# Mutational analysis of a nanobody designed against a phenylalanine--tRNA ligase B5 domain

The target is the B5 domain of the phenylalanine--tRNA ligase beta subunit from Rhodopirellula baltica.

Target sequence: PARETVLLRPKRVAALLGLEIETAELDKILRSLGCEVSAFADGLQCVPPSWRHDLTREVDLIEEVARIHGYDQIPE

Starting nanobody, numbered sequentially along the chain: QLQLVESGGGLVQAGGSMRLSCAASRNSGIIVMGWHRQAPGKQRELVAKILSRLIIYADSVKGRFTISRDNTKNTVYLQMNSLKVEDTAVYYCAAFEDETDERYWGQGTQVTVSS

The predicted pose of the binder on its target:
């Protein structure tokens, strides 16, 4: 079965987490999860590892970004 | 239009507990729900929010408040324990809609903690 591409937009990361994370840092985090990452218009295209069935939507990636980035750095 | 209705507020003595509820008029498209509060003379601040798995608490309430979500009822709850006078505020339910990138607010419910 084909692995699905999930778009990750830095604007959306900021909206949901209240924290701006540089695209380069997002790229680094996603690759550390085993994702294939490429540039796309306003963000990153991400192909999650085939064994991560829980990573199917943008919000799923955003939650992983929060976990890896260090959640206590998110402003009020 | 997405509508949020808070309930459960009122007066409680310090050290007490209170549970807030917020019902959304629909479930589809809502990816984050949570609570903010605004005390007299202060800016509105995050209290807690919940995504699918991730839960975020303000430091001032961590360990005392618990947020939970019942997707079958389109409802988010805030259980507030060990309440302090400093928790006195208007508490607002908030929701974030996936497709429109829009945030919605309830009308607010007053929580007053007396000593």
């Amino acid at each position: 079965p084909a692995r699905e591409t999930v778009l990750l937009r830095p604007k959306r990361v900021a909206a949901l987490l209240g924290l701006e994370i540089e695209t380069a840092e997002l790229d680094k985090i996603l690759r550390s999860l085993g994702c294939e990452v490429s540039a796309f218009a306003d963000g990153l295209q991400c192909v999650p590892p085939s064994w991560r069935h829980d990573l199917t939507r943008e919000v799923d990636l955003i939650e992983e970004v929060a976990r890896i980035h260090g959640y206590d750095q998110i402003p009020e | 239009q997405l509508q949020l209705v808070e309930s459960g507020g009122g007066l409680v003595q310090a050290g007490g507990s209170m549970r807030l509820s917020c019902a959304a008029s629909r479930n589809s498209g809502i990816i984050v729900m949570g609570w903010h509060r605004q005390a007299p003379g202060k800016q509105r601040e995050l209290v807690a929010k919940i995504l699918s798995r991730l839960i975020i608490y303000a430091d001032s309430v961590k360990g005392r408040f618990t947020i939970s979500r019942d997707n079958t009822k389109n409802t988010v709850y805030l259980q507030m324990n060990s309440l302090k006078v400093e928790d006195t505020a208007v508490y607002y339910c908030a929701a974030f809609e996936d497709e429109t990138d829009e945030r919605y607010w309830g009308q607010g419910t007053q929580v007053t903690v007396s000593s």

All structures and binding effects described here are predicted by computation, and none has been measured.

## 1. S52->N

S52->N is predicted to leave binding about as it is. In CDR2, S52 hydrogen-bonds to target E63 through both side chain and backbone. N52 keeps the backbone bond and rests against E63, while its side chain bonds to target D60. Exchanging one acidic partner for another plausibly yields little. The starting nanobody remains the template, the best design so far and the one that receives new mutations.

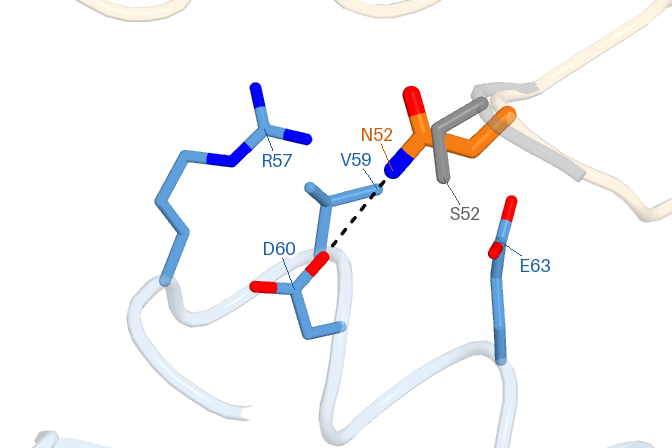
S52->N with target R57, V59, D60 and E63, showing the old side chain in gray, the new one in orange and target residues in blue. Only one of the repeated predictions is pictured each time, with dashes for its possible hydrogen bonds; the text follows the consensus of the predictions, so the two can differ.

## 2. R103->W

The binder is changed by R103->W, and the predicted result is stronger binding. In CDR3, R103 only grazes target A15, whereas W103 hydrogen-bonds to the A15 backbone. The indole presents a donor on a rigid, largely nonpolar ring, which may suit this helical alanine better than a flexible, charged side chain does. The mutation is carried forward.

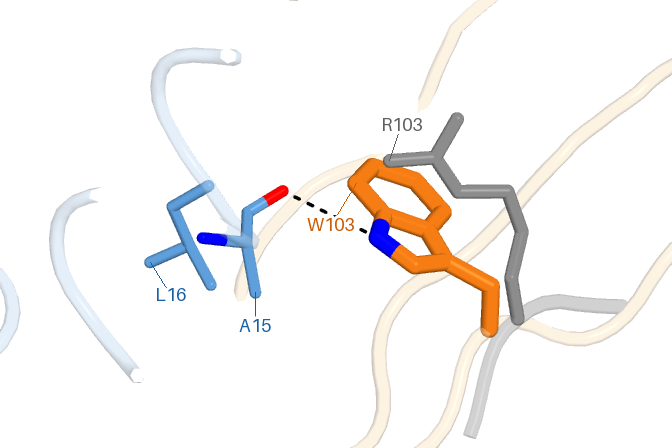
R103->W with target A15 and L16.

## 3. I31->L and R53->H

Together, I31->L and R53->H seem to help binding in the model. In CDR1, L31 lies against target L16 as I31 does. In CDR2, H53 keeps the backbone hydrogen bond to target E63 but gives up the arginine's salt bridges to target D54 and E63. Elsewhere, binder K49 gains a hydrogen bond to the backbone of target L17. The salt bridges thus appear dispensable, although neither mutation can be credited separately. Both enter the template.

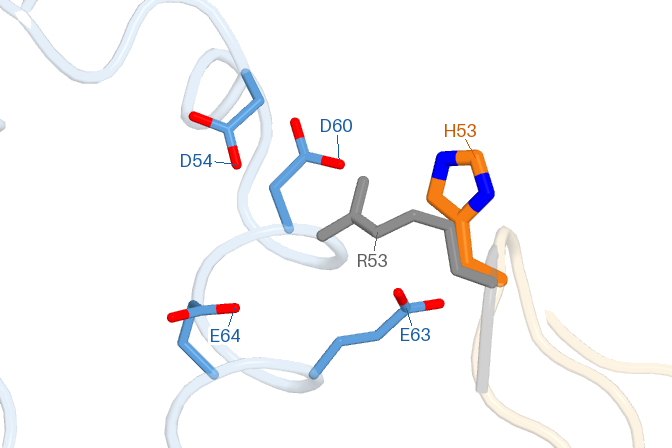
R53->H with target D54, D60, E63 and E64.

## 4. L51->V, S52->N and I55->P

The design bearing L51->V, S52->N and I55->P far outperforms the template in predicted binding. Within CDR2, position 51 trades contact with charged target E63 for nonpolar L17. In the template, S52 bonds to target R57 and, through its backbone, to E63; N52 bonds to R57, D60 and E63 and lies against V59 and E63. P55 brushes target Y71, where I55 has no lasting contact.

Binder L31 also gains target V59, and binder L54 gains target A66 and R67, while binder H53 loses its backbone bond to E63. Because S52->N alone is neutral in design 1, the benefit may come from a reseating of the whole loop. All three mutations are carried forward.

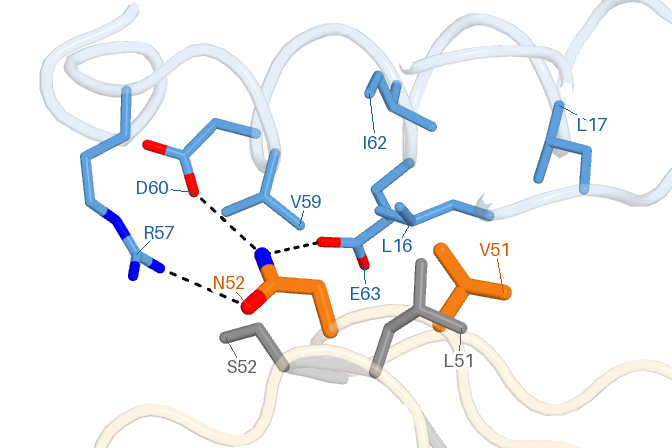
S52->N and L51->V with target L16, L17, R57, V59, D60, I62 and E63.

## 5. N52->G

With N52->G, predicted affinity is lowered relative to the template. Glycine loses the hydrogen bonds to target R57, D60 and E63 and retains only faint contact with V59 and E63. This single change suggests that the asparagine side chain contributes in the present loop, although glycine's added flexibility may also cost something. The template keeps N52.

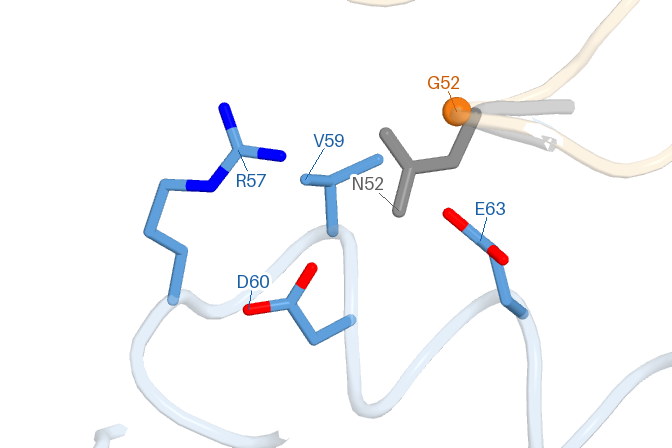
N52->G with target R57, V59, D60 and E63.

## 6. L31->W and F96->V

As a result of L31->W and F96->V, much of the predicted affinity is lost. W31 keeps target L16 and V59 and adds R12 and E58. In CDR3, F96 covers target R12, A15 and L16, but the smaller V96 scarcely reaches R12 and L16. Binder H53 gains contact with target E63, while binder K49 loses its hold on target L17 and binder L54 leaves target R67. Added bulk in CDR1 apparently cannot replace the CDR3 ring and may itself displace CDR2. Neither mutation is kept.

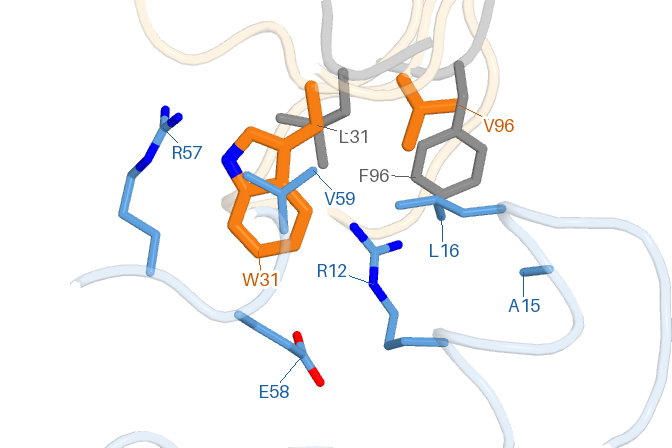
L31->W and F96->V with target R12, A15, L16, R57, E58 and V59.

## 7. N52->A, L54->N and F96->W

The predicted effect of N52->A, L54->N and F96->W is to weaken binding greatly. The complex cannot be modelled reliably, so the new contacts are unknown. Alanine lacks the amide that bonds to target R57, D60 and E63, asparagine puts a polar group where leucine meets target A66 and Y71, and tryptophan may crowd the surface around target L16. Any of these could contribute, and the template is unchanged.

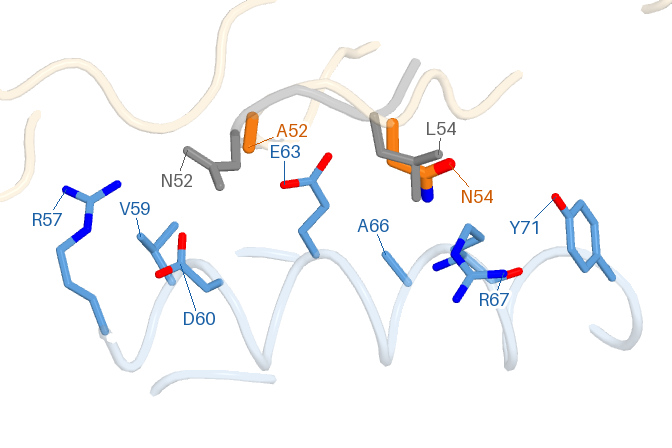
L54->N and N52->A with target R57, V59, D60, E63, A66, R67 and Y71.

## 8. L31->P, N52->S and W103->L

The binder is changed by L31->P, N52->S and W103->L, and severe impairment of predicted binding follows. No dependable binding geometry emerges. Proline may distort CDR1 where it meets target L16 and V59, serine has less reach than asparagine, and a leucine side chain cannot donate a hydrogen bond to the backbone of target A15. These possible costs cannot be separated, and all three mutations are discarded.

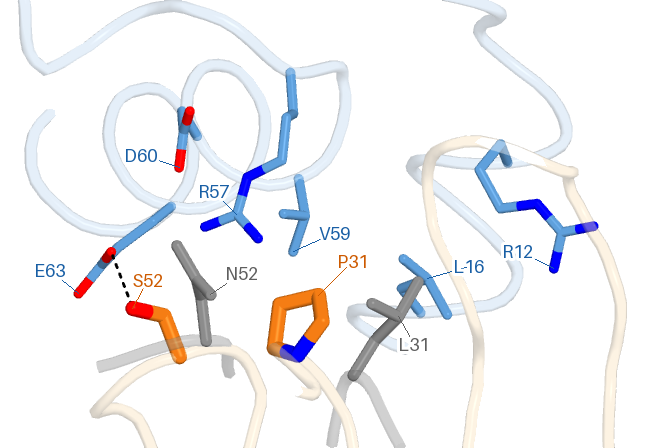
N52->S and L31->P with target R12, L16, R57, V59, D60 and E63.

## 9. N52->D

N52->D seems to hurt binding in the model. Aspartate keeps contact with target V59 and forms a salt bridge with R57, but it places negative charge beside D60 and E63, to which asparagine hydrogen-bonds. Since the two side chains are similar in shape, repulsion and the loss of a donor probably outweigh the new salt bridge. A neutral amide can serve both basic and acidic neighbours, and N52 stays.

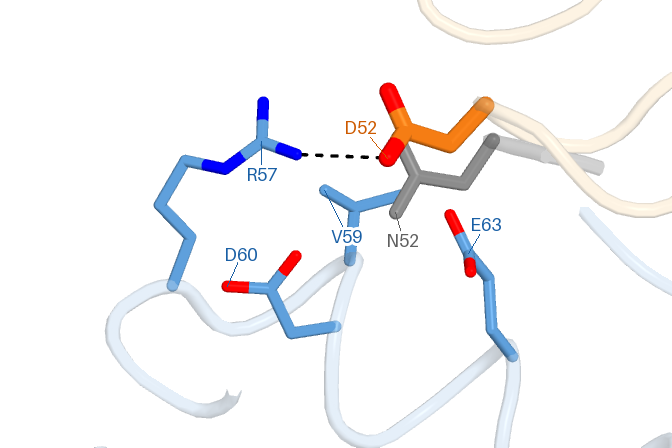
N52->D with target R57, V59, D60 and E63.

## 10. D98->Y

The design bearing D98->Y falls far short of the template in predicted binding. In CDR3, D98 holds target R12 through a salt bridge and a backbone hydrogen bond. Y98 instead hydrogen-bonds to target R9 and R12 and lies against R12 and E58. Packing is also lost between binder K49 and target L17, and between binder L54 and target Y71. The new contacts apparently cannot replace charge pairing with R12, and the bulky ring may shift the binder. D98 is retained.

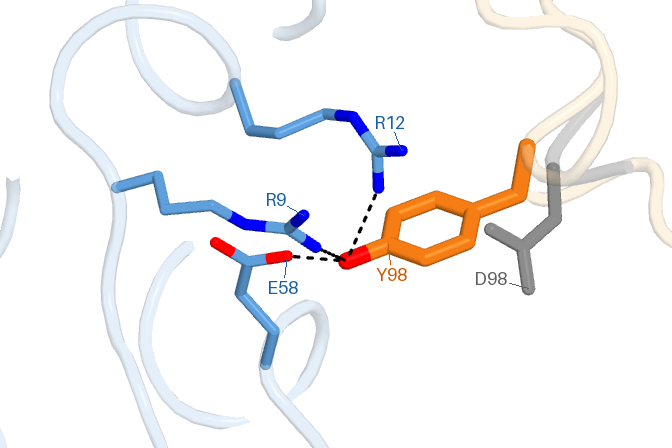
D98->Y with target R9, R12 and E58.

## 11. H53->R, L54->M and I56->W

With H53->R, L54->M and I56->W, predicted affinity is sharply lowered. Whereas H53 only skims target E63, R53 forms salt bridges with D60 and E63 but approaches the like-charged target R57. M54 keeps leucine's partners, target E63, A66, R67 and Y71. Position 56 moves from target Y71 to I74, and binder K49 no longer rests on target L17. Repulsion and altered packing may together outweigh the salt bridges. The template is unchanged.

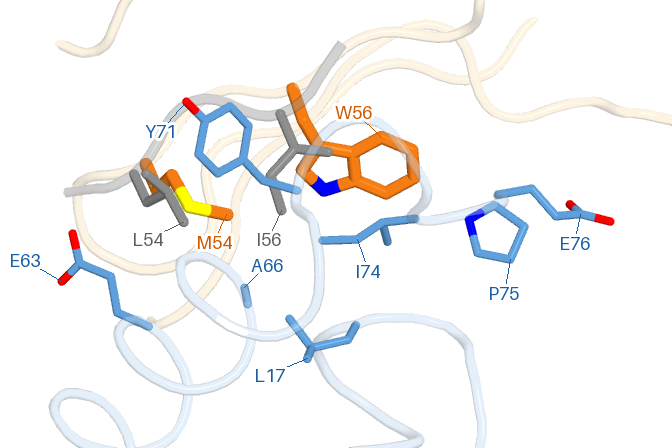
L54->M and I56->W with target L17, E63, A66, Y71, I74, P75 and E76.

## 12. I56->W

As a result of I56->W alone, some predicted affinity is lost. W56 keeps target Y71 and adds I74, yet binder K49 again loses its packing against target L17. The larger ring may gain surface at the expense of the fit elsewhere in CDR2. The loss is smaller than in design 11, suggesting that the other mutations there add to the damage. I56 stays.

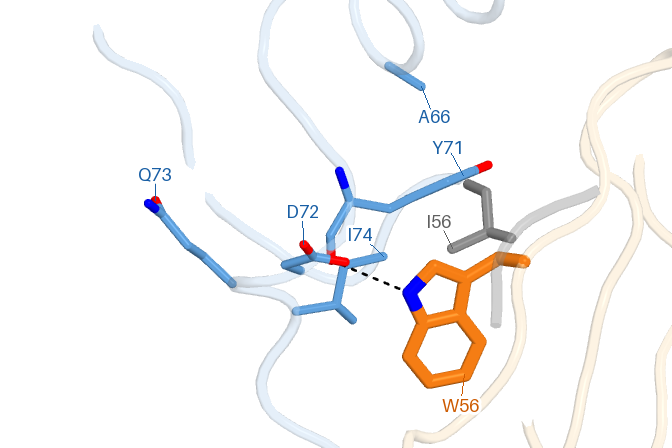
I56->W with target A66, Y71, D72, Q73 and I74.

## 13. V51->L and L54->R

V51->L and L54->R are predicted to weaken binding substantially. L51 leaves target L17 for V59, I62 and E63. R54 makes a backbone hydrogen bond to target E63 and still contacts E63 and R67, but it loses A66 and Y71 and brings its positive charge close to R67. Lost nonpolar contact and repulsion are both plausible causes, and neither mutation is adopted.

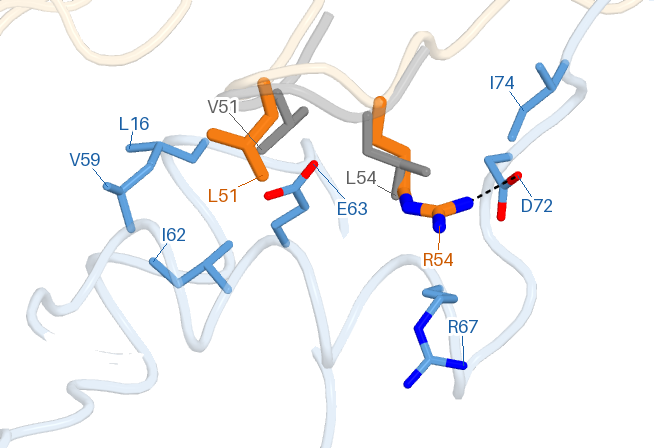
L54->R and V51->L with target L16, V59, I62, E63, R67, D72 and I74.

## 14. K49->V and L54->R

The binder is changed by K49->V and L54->R, and the predicted consequence is a large impairment of binding. The model gives no trustworthy placement from which to read contacts. Valine cannot reproduce the lysine's hydrogen bonds to the backbone of target L16 and L17, and R54 may again be repelled by target R67. Because L54->R is paired with another mutation both here and in design 13, its own share is uncertain. The template stands.

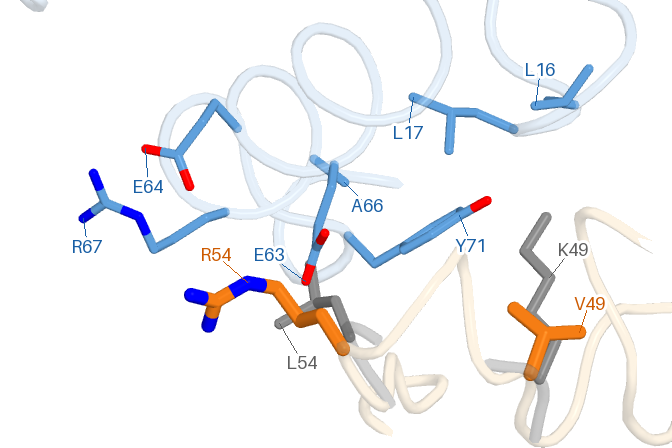
L54->R and K49->V with target L16, L17, E63, E64, A66, R67 and Y71.

## 15. L31->I, N52->S and H53->R

L31->I, N52->S and H53->R seem to hurt modelled binding severely. Each restores a starting residue. I31 keeps target V59 but loses L16, S52 bonds only to target E63, and R53 forms a salt bridge with E63. As in design 11, a salt bridge from position 53 does not rescue the design, perhaps because it cannot offset the reduced contacts at positions 31 and 52. None of the reversions is kept.

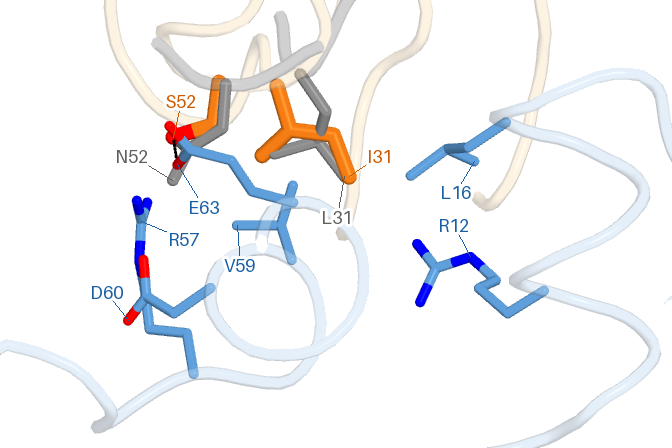
N52->S and L31->I with target R12, L16, R57, V59, D60 and E63.

## 16. V51->F and I56->S

The design bearing V51->F and I56->S greatly underperforms the template in predicted binding. Its bound arrangement is too uncertain to interpret. Phenylalanine may be too large for the space valine occupies beside target L17, and serine offers little of the nonpolar surface that isoleucine presents to target Y71. Both mutations are discarded.

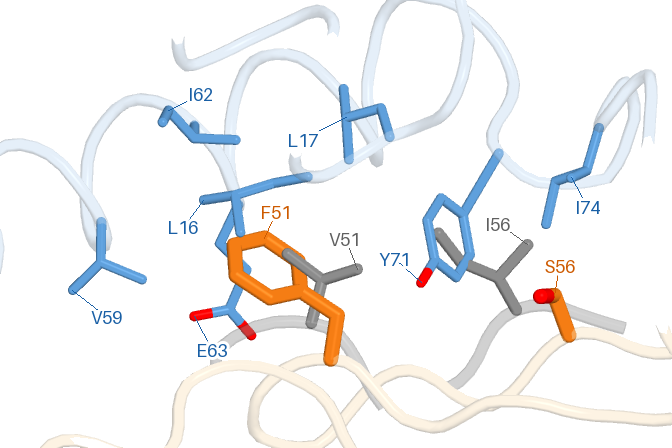
V51->F and I56->S with target L16, L17, V59, I62, E63, Y71 and I74.

## Final design and target preferences

Design 4 is the best overall, carrying I31->L, L51->V, S52->N, R53->H, I55->P and R103->W. It is predicted to bind far better than the starting nanobody, and its interface is modelled with moderate confidence.

Final sequence: QLQLVESGGGLVQAGGSMRLSCAASRNSGILVMGWHRQAPGKQRELVAKIVNHLPIYADSVKGRFTISRDNTKNTVYLQMNSLKVEDTAVYYCAAFEDETDEWYWGQGTQVTVSS

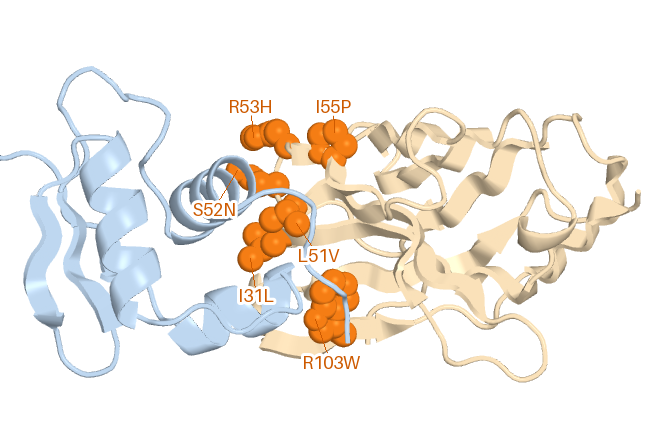
The final complex, with the target in pale blue, the binder in pale orange and side chains that differ from the start as orange spheres.

The predictions favor nonpolar coverage of target A15, L16, L17 and V59 by binder L31, V32, V51 and aromatic F96, with K49 and W103 donating hydrogen bonds to the target backbone there. Moderately sized aliphatic residues suit binder positions 54 and 56, both meeting target Y71. Acidic binder D98 and D101 pair with target R12, although D101, like V32, is never varied. At binder position 52, a neutral amide best matches the mixed charges of target R57, D60 and E63, in a loop that also carries V51, H53 and P55.

The predictions disfavor glycine or aspartate at binder position 52, tryptophan at 56 and tyrosine in place of the acid at 98. Evidence from combined mutations also argues, less directly, against bulky rings at 31 or 51, arginine at 53, polar or charged residues at 54, and replacing K49 or F96. Extra salt bridges and larger side chains are not favored when they disturb the fit around target L16, L17 and Y71.